The target is a DUF4143 domain-containing protein from Eubacteriales, possibly just one domain of it.

Target sequence: MGSMEKEILVLMSQVRCATEQQFNKFFSKKRKIMKSPHKKTLRKMCREFTLKKYPCNVVYGEYKDSSGIYYLNGGKTYKGKELLKVILGSEIVLKMESSGYEIKRFYRNVTVDKDKYDIYIEYVDKDKKLKQKLIDIKLTEVFKMSKYKNLHAKVLNSTIPFYEVPEVLLISQDNNFDKKRLMSINENVKIVDIKLENLIKYL

Starting antibody Fv, with VH and VL each numbered sequentially: VH: EVQLQQSGVELVRAGSSVKMSCKASGYDTSFSIDNWVKQRPGQGLEWIGYNRAYNGKTTYNEKFKGKTTLTVDKSSNTAYMQLRSLTSEDSAVYFCARHAFNKKKPGRQYWGQGTTLTVSS VL: DIQMTQIPSSLSASLGDRVSISCRASQDISDYVNWYQQKPDGTIKLLIYFAAFLLSGVPSRFSGSGSGTDYSLTISNLEQEDIATYFCQQFFGRRPTFGGGTKLEIK

In silico complex, binder last:
Amino acid sequence: MGSMEKEILVLMSQVRCATEQQFNKFFSKKRKIMKSPHKKTLRKMCREFTLKKYPCNVVYGEYKDSSGIYYLNGGKTYKGKELLKVILGSEIVLKMESSGYEIKRFYRNVTVDKDKYDIYIEYVDKDKKLKQKLIDIKLTEVFKMSKYKNLHAKVLNSTIPFYEVPEVLLISQDNNFDKKRLMSINENVKIVDIKLENLIKYL
Amino acid sequence: EVQLQQSGVELVRAGSSVKMSCKASGYDTSFSIDNWVKQRPGQGLEWIGYNRAYNGKTTYNEKFKGKTTLTVDKSSNTAYMQLRSLTSEDSAVYFCARHAFNKKKPGRQYWGQGTTLTVSS
Amino acid sequence: DIQMTQIPSSLSASLGDRVSISCRASQDISDYVNWYQQKPDGTIKLLIYFAAFLLSGVPSRFSGSGSGTDYSLTISNLEQEDIATYFCQQFFGRRPTFGGGTKLEIK
């Protein structure tokens, strides 16, 4: 098994699915020995039934991905808004991995107290400190800021053992939130654009 | 800085009850979990239970159900533990420990100095 | 409940030595381990959280490691103030449990 195949397997075991565009971005930050060496490996893994490839045509505002999407064989597949959330989750992981962050845990669809969050991520930052964050992906204009109220108390009622009050990364296409009201509810909520251009800033 | 001040030494007769206190003071008295821990002489630490300040929920180690009652008076920022039907097996040092969260800083763990309980026949 | 088996129960070492204390959990606890120091006067403090992360103000000669069911606390370059009893504690479930403790003495 080649080193690139092992790397793809490690990434896929963590994220469960990723698009060809996401793999292209991830591997473009590596050495440029071959034009697209990962594409050959991905085709091989599909021929061997390690992965399955499906069409992907996701458009949501400025976020676009019309490349193929790869799943671990036997894994759950997604459509619609759920697919967009899953792809954005994979993008976060791959971007963090390619930026040198060590991800300890990545969970989708977690519950804290009675509130649901799209992602929990636990990682080691550049200063070698453990960080715990919650991530929400806002796909509609209807949005309840009240879930972020008293988060410092709500994390005490969670199966996730929080050591600190997590920052919440709110991924949104619309930057015209009432940021003043949001900050008065919870100053630890940070708004990240849907293309994740300012994600690393908050890590 | 948060300090946990526990009530003083208790010498009590078997069969009676005792109620110990753990008062938090300091600038950072945020929401917390108040744990209680038992240490018998020459033995390790044994978790008794906790009270969550946010919702008042109490969780007990099964060994201490029926034996203990954990309460919190939020107005005085004081946690209490009552032990009933005392026997010599209850002679121990009892610690309170608070895991307190600050909105901007990592959570902090604070320990009281311990309350020594001696149960006499 | 998850049992924590801590060894050794006591340890005698010289100043400057490197010592290790181990804890084994009865199941995978996913790095949800704290290490505590209890000084001879009875005071207790947290040294290490999530298996490996030192609290601020804890000397760098302390380190934690391990994964799954097996965890350890290492003290390098022992100093006199390290005389204490050390406890591991799991917090994987809602019912935390402690190891039996390791009493460290300097000979």

Every structure and binding outcome described here is a computer prediction, not a measurement.

The first round changes VL Tyr49 to Phe in the starting design, which serves as the parent sequence until something improves on it. This framework tyrosine rests against target Tyr163. The replacement is predicted to be very harmful. The model no longer places the antibody on the target with confidence, so there are no new contacts to read. Phe lacks only the hydroxyl, which suggests that this group matters, although no hydrogen bond from it is evident.

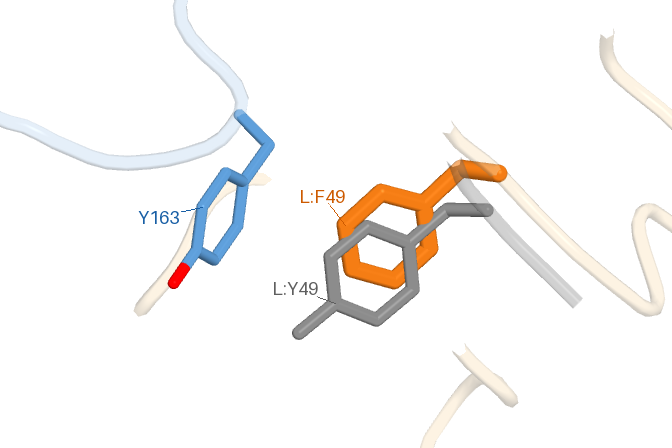
VL Tyr49 to Phe beside target Tyr163, with the old side chain in gray, the new one in orange and target residues in blue. Here and below, any dashes link polar atoms that lie close in one sampled model; the text follows the consensus of the predictions, so the two can differ.

Next comes VL Phe53 to Trp, in CDR-L2, where the phenyl ring lies on the target's strand residues Val124 and Leu130. Computed binding goes down sharply, and no reliable bound arrangement emerges. The larger indole may not fit a patch that accommodates Phe.

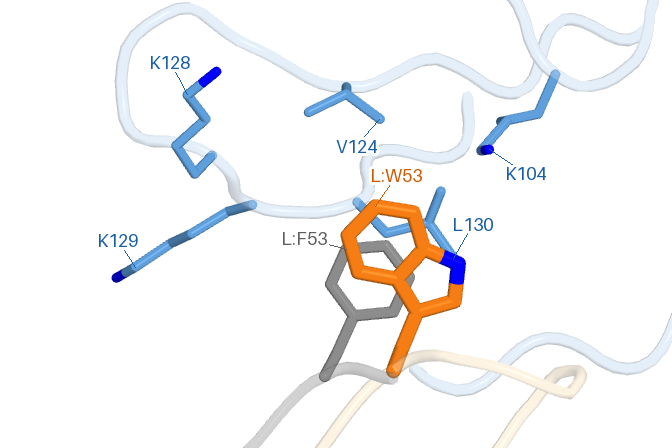
VL Phe53 to Trp, with target Lys104, Val124, Lys128, Lys129 and Leu130.

Round three changes VH Gly107 to Thr. This CDR-H3 glycine makes a backbone-to-backbone hydrogen bond with target Tyr163. The replacement is predicted to be harmful, and the docking becomes uncertain. Glycine allows backbone angles and close approaches that are difficult for a branched residue, and the loop may need that freedom.

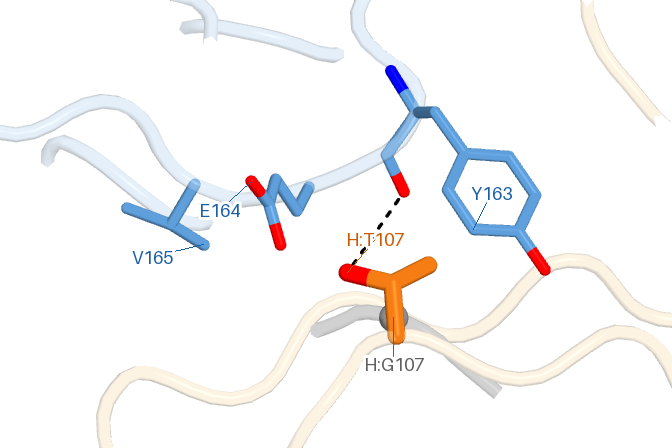
VH Gly107 to Thr, with target Tyr163, Glu164 and Val165.

Also in CDR-H3, VH His99 leans on target Tyr163, and round four changes His99 to Glu. Computed binding goes down a long way. The complex is too uncertain to interpret, but a flexible, negatively charged side chain is plausibly a poor substitute for a ring next to that tyrosine.

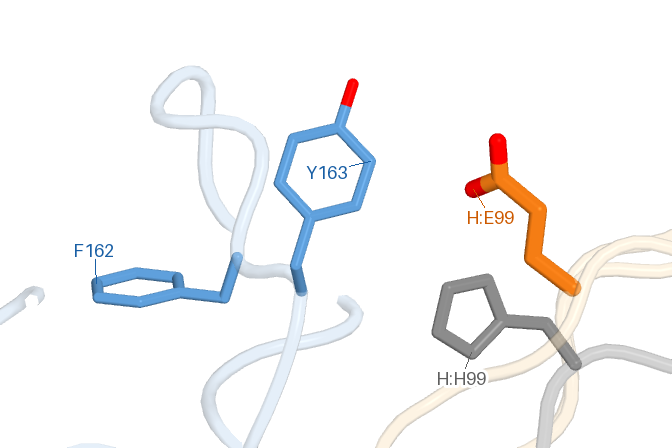
VH His99 to Glu, with target Phe162 and Tyr163.

Round five tries VL Tyr49 to Leu, again at the contact with target Tyr163. This is predicted to be strongly harmful, and the model settles on no convincing complex. Taken with Phe, the result implies that a hydrophobic side chain alone is not enough here.

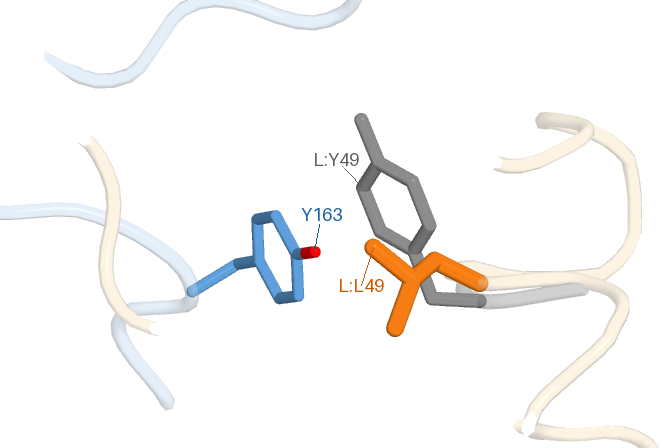
VL Tyr49 to Leu near target Tyr163, with the variant overlaid on the parent sequence's pose.

In round six, VH Gly107 to Ala adds a methyl group to the residue that hydrogen-bonds with the backbone of target Tyr163. Computed binding goes down steeply. The antibody's position is again unresolved, and it appears that even the smallest addition disturbs this part of the loop.

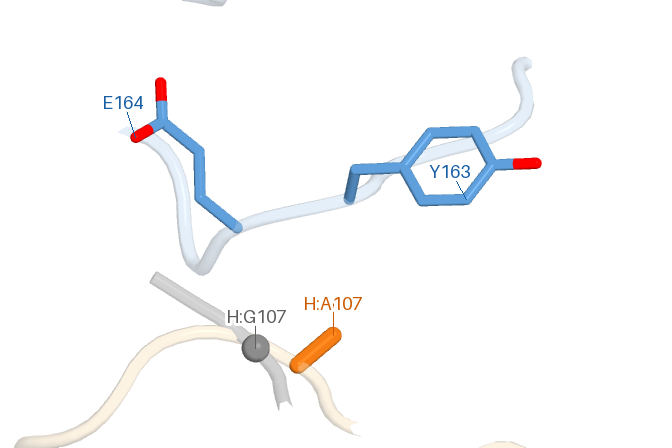
VH Gly107 to Ala, with target Tyr163 and Glu164.

VH Gly107 to Tyr then puts an aromatic ring at the same backbone contact with target Tyr163. The prediction is that this is harmful, and it yields no trustworthy pose. Ala costs more than Thr or Tyr, so the penalty does not track size. A need for glycine's backbone flexibility better fits all three.

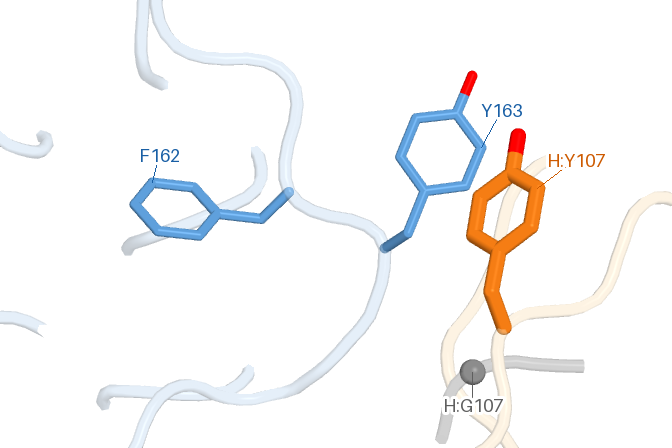
VH Gly107 to Tyr, with target Phe162 and Tyr163.

Round eight moves to CDR-H1 with VH Phe31 to Ser. The phenyl ring sits against His152 and Ala153 on a target helix. This replacement is predicted to be helpful, and the variant becomes the parent sequence.

Ser keeps both contacts. Elsewhere, VH Phe101 now reaches target His152, VH His99 hydrogen-bonds to the backbone of target Tyr163, and VH Tyr54 hydrogen-bonds to target Asp113. A smaller residue probably lets the neighboring loops settle against the target. The bond between VH Gly107 and target Tyr163 disappears, so that bond alone is unlikely to explain the preference for glycine.

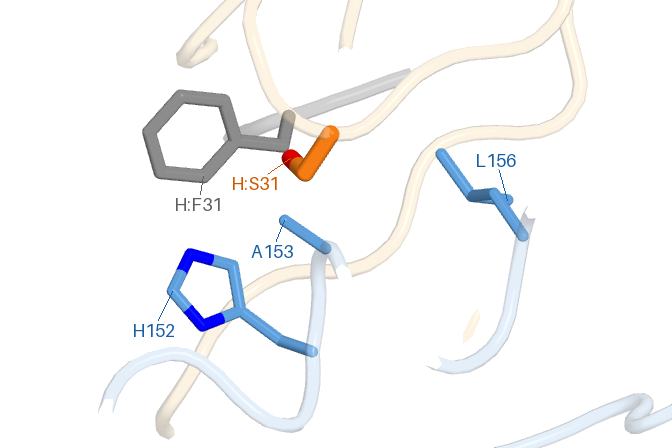
VH Phe31 to Ser, with target His152, Ala153 and Leu156.

In this new parent sequence, VL Asp31 of CDR-L1 forms a salt bridge with target Lys104. Round nine changes Asp31 to Leu. Computed binding goes down heavily, and the model loses confidence in the placement. Leu cannot pair with a positive charge, so losing the salt bridge is the likely cause.

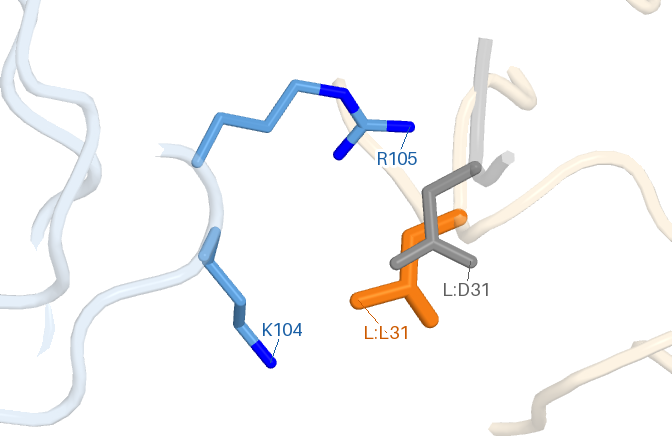
VL Asp31 to Leu, with target Lys104 and Arg105.

Round ten tests VH Ser31 to Leu, where the serine touches target His152 and Ala153. It is predicted to be harmful. Leu keeps only the Ala153 contact, and VH Phe101 also loses His152, while the backbone bond from VH Gly107 to target Tyr163 returns. This partly reverses round eight, as expected if bulk at this position gets in the way at the helix.

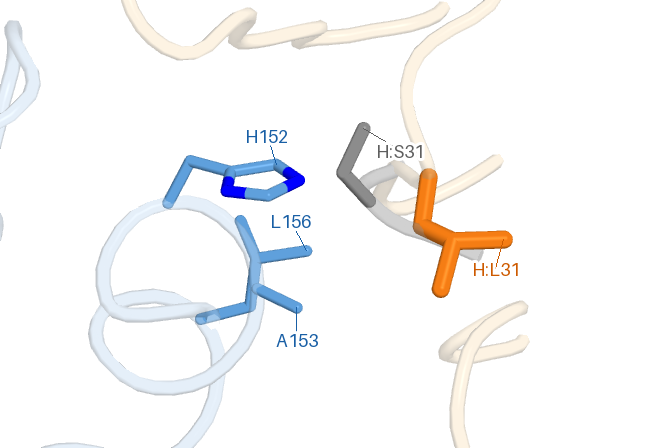
VH Ser31 to Leu, with target His152, Ala153 and Leu156.

Round eleven repeats VL Tyr49 to Phe, now with VH Ser31 present and the tyrosine still against target Tyr163. Computed binding goes down, though less severely than in round one. This time the complex holds and Phe keeps the Tyr163 contact. The contacts do not explain the loss, but both backgrounds favor keeping the hydroxyl.

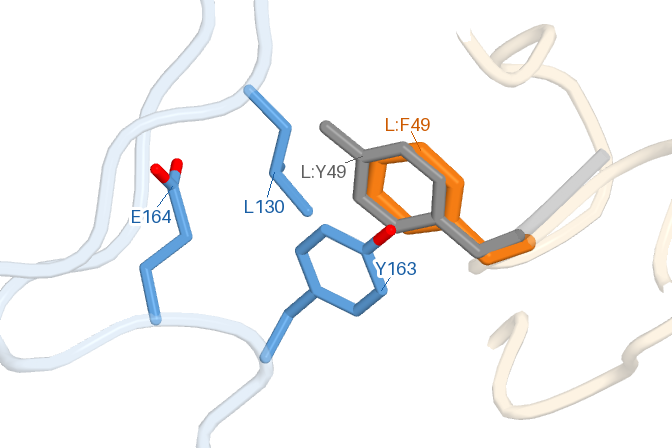
VL Tyr49 to Phe, with target Leu130, Tyr163 and Glu164.

The next replacement is VL Ser30 to Gln, at a CDR-L1 residue whose backbone hydrogen-bonds to target Arg105. It is predicted to be harmless, with binding about level, and the parent sequence keeps Ser. Gln preserves the bond, and VL Phe50 picks up a contact with target Glu122. Because the bond uses the antibody's main chain, the side chain probably has some latitude.

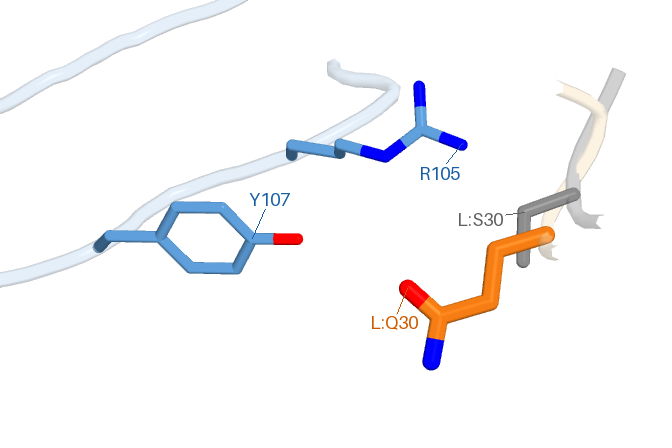
VL Ser30 to Gln, with target Arg105 and Tyr107.

Round thirteen changes VH Phe101 to Arg. This CDR-H3 ring nestles between the target helix, at His152, Val155 and Leu156, and the target loop from Phe162 to Val165. Computed binding goes down drastically.

Arg finds no lasting contact. The damage spreads, as VH Arg52 loses its hydrogen bond to the backbone of target Leu156, VH His99 leaves target Tyr163, and VH Lys103 leaves target His152. Phe101 seems to be a hydrophobic anchor for its neighbors, a job that a charged side chain does poorly.

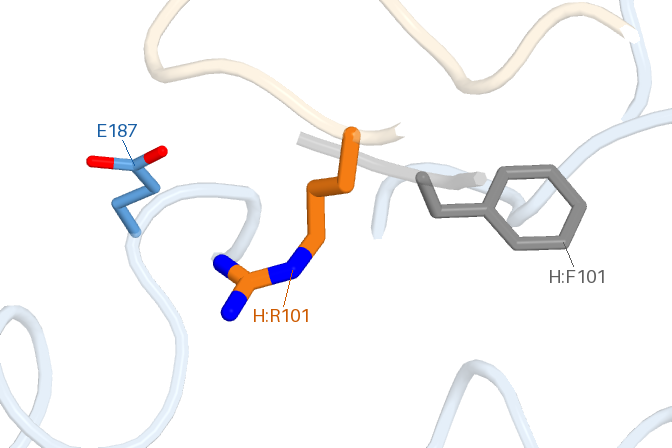
VH Phe101 to Arg, with target Glu187 and the old binder overlaid on the new pose.

Round fourteen reverses a charge in CDR-H3 with VH Lys103 to Glu. The lysine lies against target His152. The replacement is predicted to be helpful and is carried into the parent sequence alongside VH Ser31.

Glu hydrogen-bonds to the backbone of target Leu151 and His152 and touches His152 and Val165, while its own backbone bonds to target Asn188. Nearby, VH Ser31 gains a hydrogen bond to the backbone of target Ala153, VH Lys104 meets target Glu187, and the backbone of VH Gly107 bonds to target Glu164. The first turn of a helix exposes backbone NH groups, and a carboxylate can accept hydrogen bonds from them where lysine cannot. Such capping probably explains the gain.

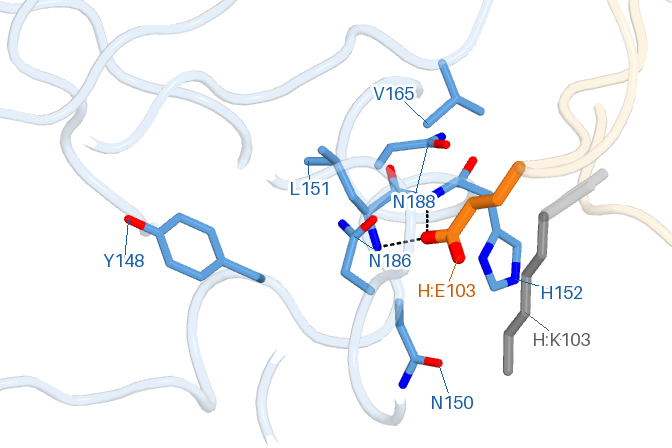
VH Lys103 to Glu, with target Tyr148, Asn150, Leu151, His152, Val165, Asn186 and Asn188.

Round fifteen revisits VH Ser31 to Leu. The serine now both touches target His152 and Ala153 and hydrogen-bonds to their backbone. The predicted effect is very harmful, more so than in round ten.

Leu still touches both residues but has no hydroxyl to make the bonds. VH Phe101 loses target His152, VH Lys104 loses target Glu187, and VH Gly107 loses its bond to target Glu164. With Ser engaging the helix backbone, there seems to be more to lose, and both Leu and the original Phe point to a preference for something small and polar.

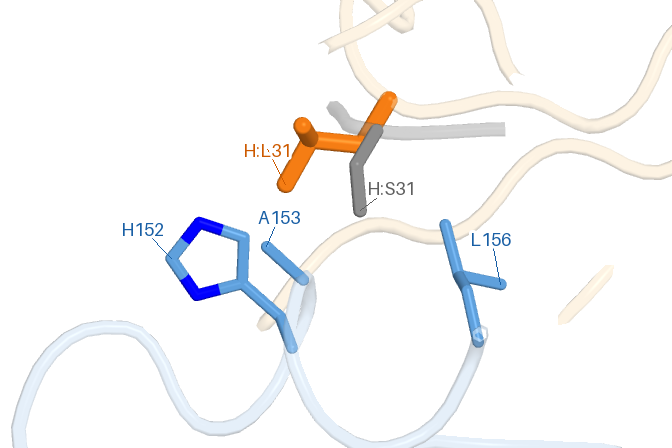
VH Ser31 to Leu in the VH Glu103 background, with target His152, Ala153 and Leu156.

Round sixteen changes VH Asn102 to Lys, at a CDR-H3 residue that only grazes target Val165. Computed binding goes down by a wide margin.

Lys makes just as little contact, and the differences lie elsewhere. VH Lys104 gains a salt bridge with target Glu187, and VH Gly107 gains a backbone bond with target Tyr163. However, VH Ser31 loses its bond to target Ala153, VH Phe101 loses target His152, and VH Glu103 loses its bond to target Asn188. Asn102 may help shape the loop so that its neighbors reach the target, which would make it important despite its slight contact.

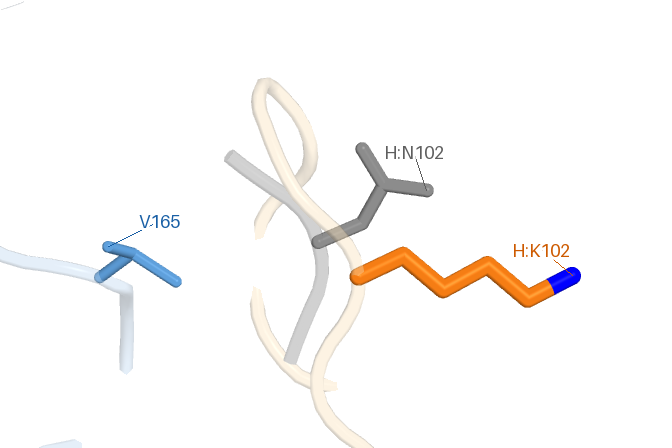
VH Asn102 to Lys, with target Val165.

The best design overall carries VH Phe31 to Ser and VH Lys103 to Glu, with VL unchanged. Its predicted binding is far better than that of the starting design, although the modelled interface is only moderately confident.

Final sequence: VH: EVQLQQSGVELVRAGSSVKMSCKASGYDTSSSIDNWVKQRPGQGLEWIGYNRAYNGKTTYNEKFKGKTTLTVDKSSNTAYMQLRSLTSEDSAVYFCARHAFNEKKPGRQYWGQGTTLTVSS VL: DIQMTQIPSSLSASLGDRVSISCRASQDISDYVNWYQQKPDGTIKLLIYFAAFLLSGVPSRFSGSGSGTDYSLTISNLEQEDIATYFCQQFFGRRPTFGGGTKLEIK

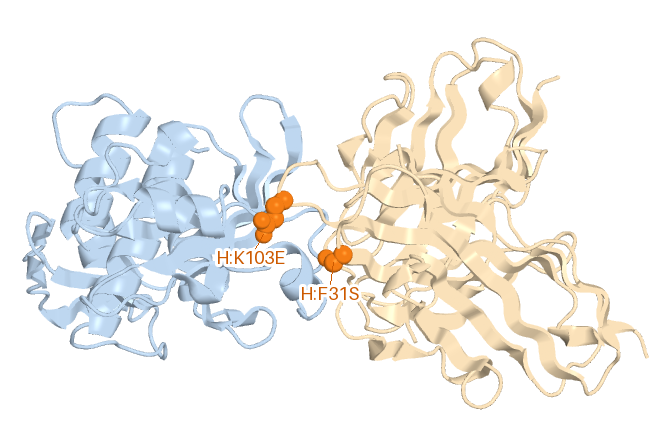
The whole final complex, with the target in pale blue, the antibody in pale orange and the side chains that differ from the start as orange spheres.

The predictions favor a binder that grips the target helix from Leu151 to Leu156 together with the loop from Pro161 to Val165. Between them they favor a hydrophobic ring, VH Phe101, with VH Ile33 and Arg52 also against target Leu156. At the start of the helix they favor side chains that hydrogen-bond to the backbone: a small polar one at VH position 31 and an acidic one at VH position 103.

Around target Tyr163, the preferred residues are VH His99 and VL Tyr49 with its hydroxyl, while VH Gly107 and Asn102 appear to support the shape of CDR-H3. On the target's strands, the predictions favor VL Phe53 over Val124 and Leu130, and the negative charge of VL Asp31 opposite Lys104. VL position 30, which binds through its backbone, accepts either Ser or Gln.

The changes to avoid, by these predictions, are bulky hydrophobic residues at VH position 31, a side chain at VH position 107, Glu at VH position 99, and positive charge at VH positions 101 to 103. In VL, they are losing the Asp31 charge, removing the Tyr49 hydroxyl and enlarging Phe53 to Trp.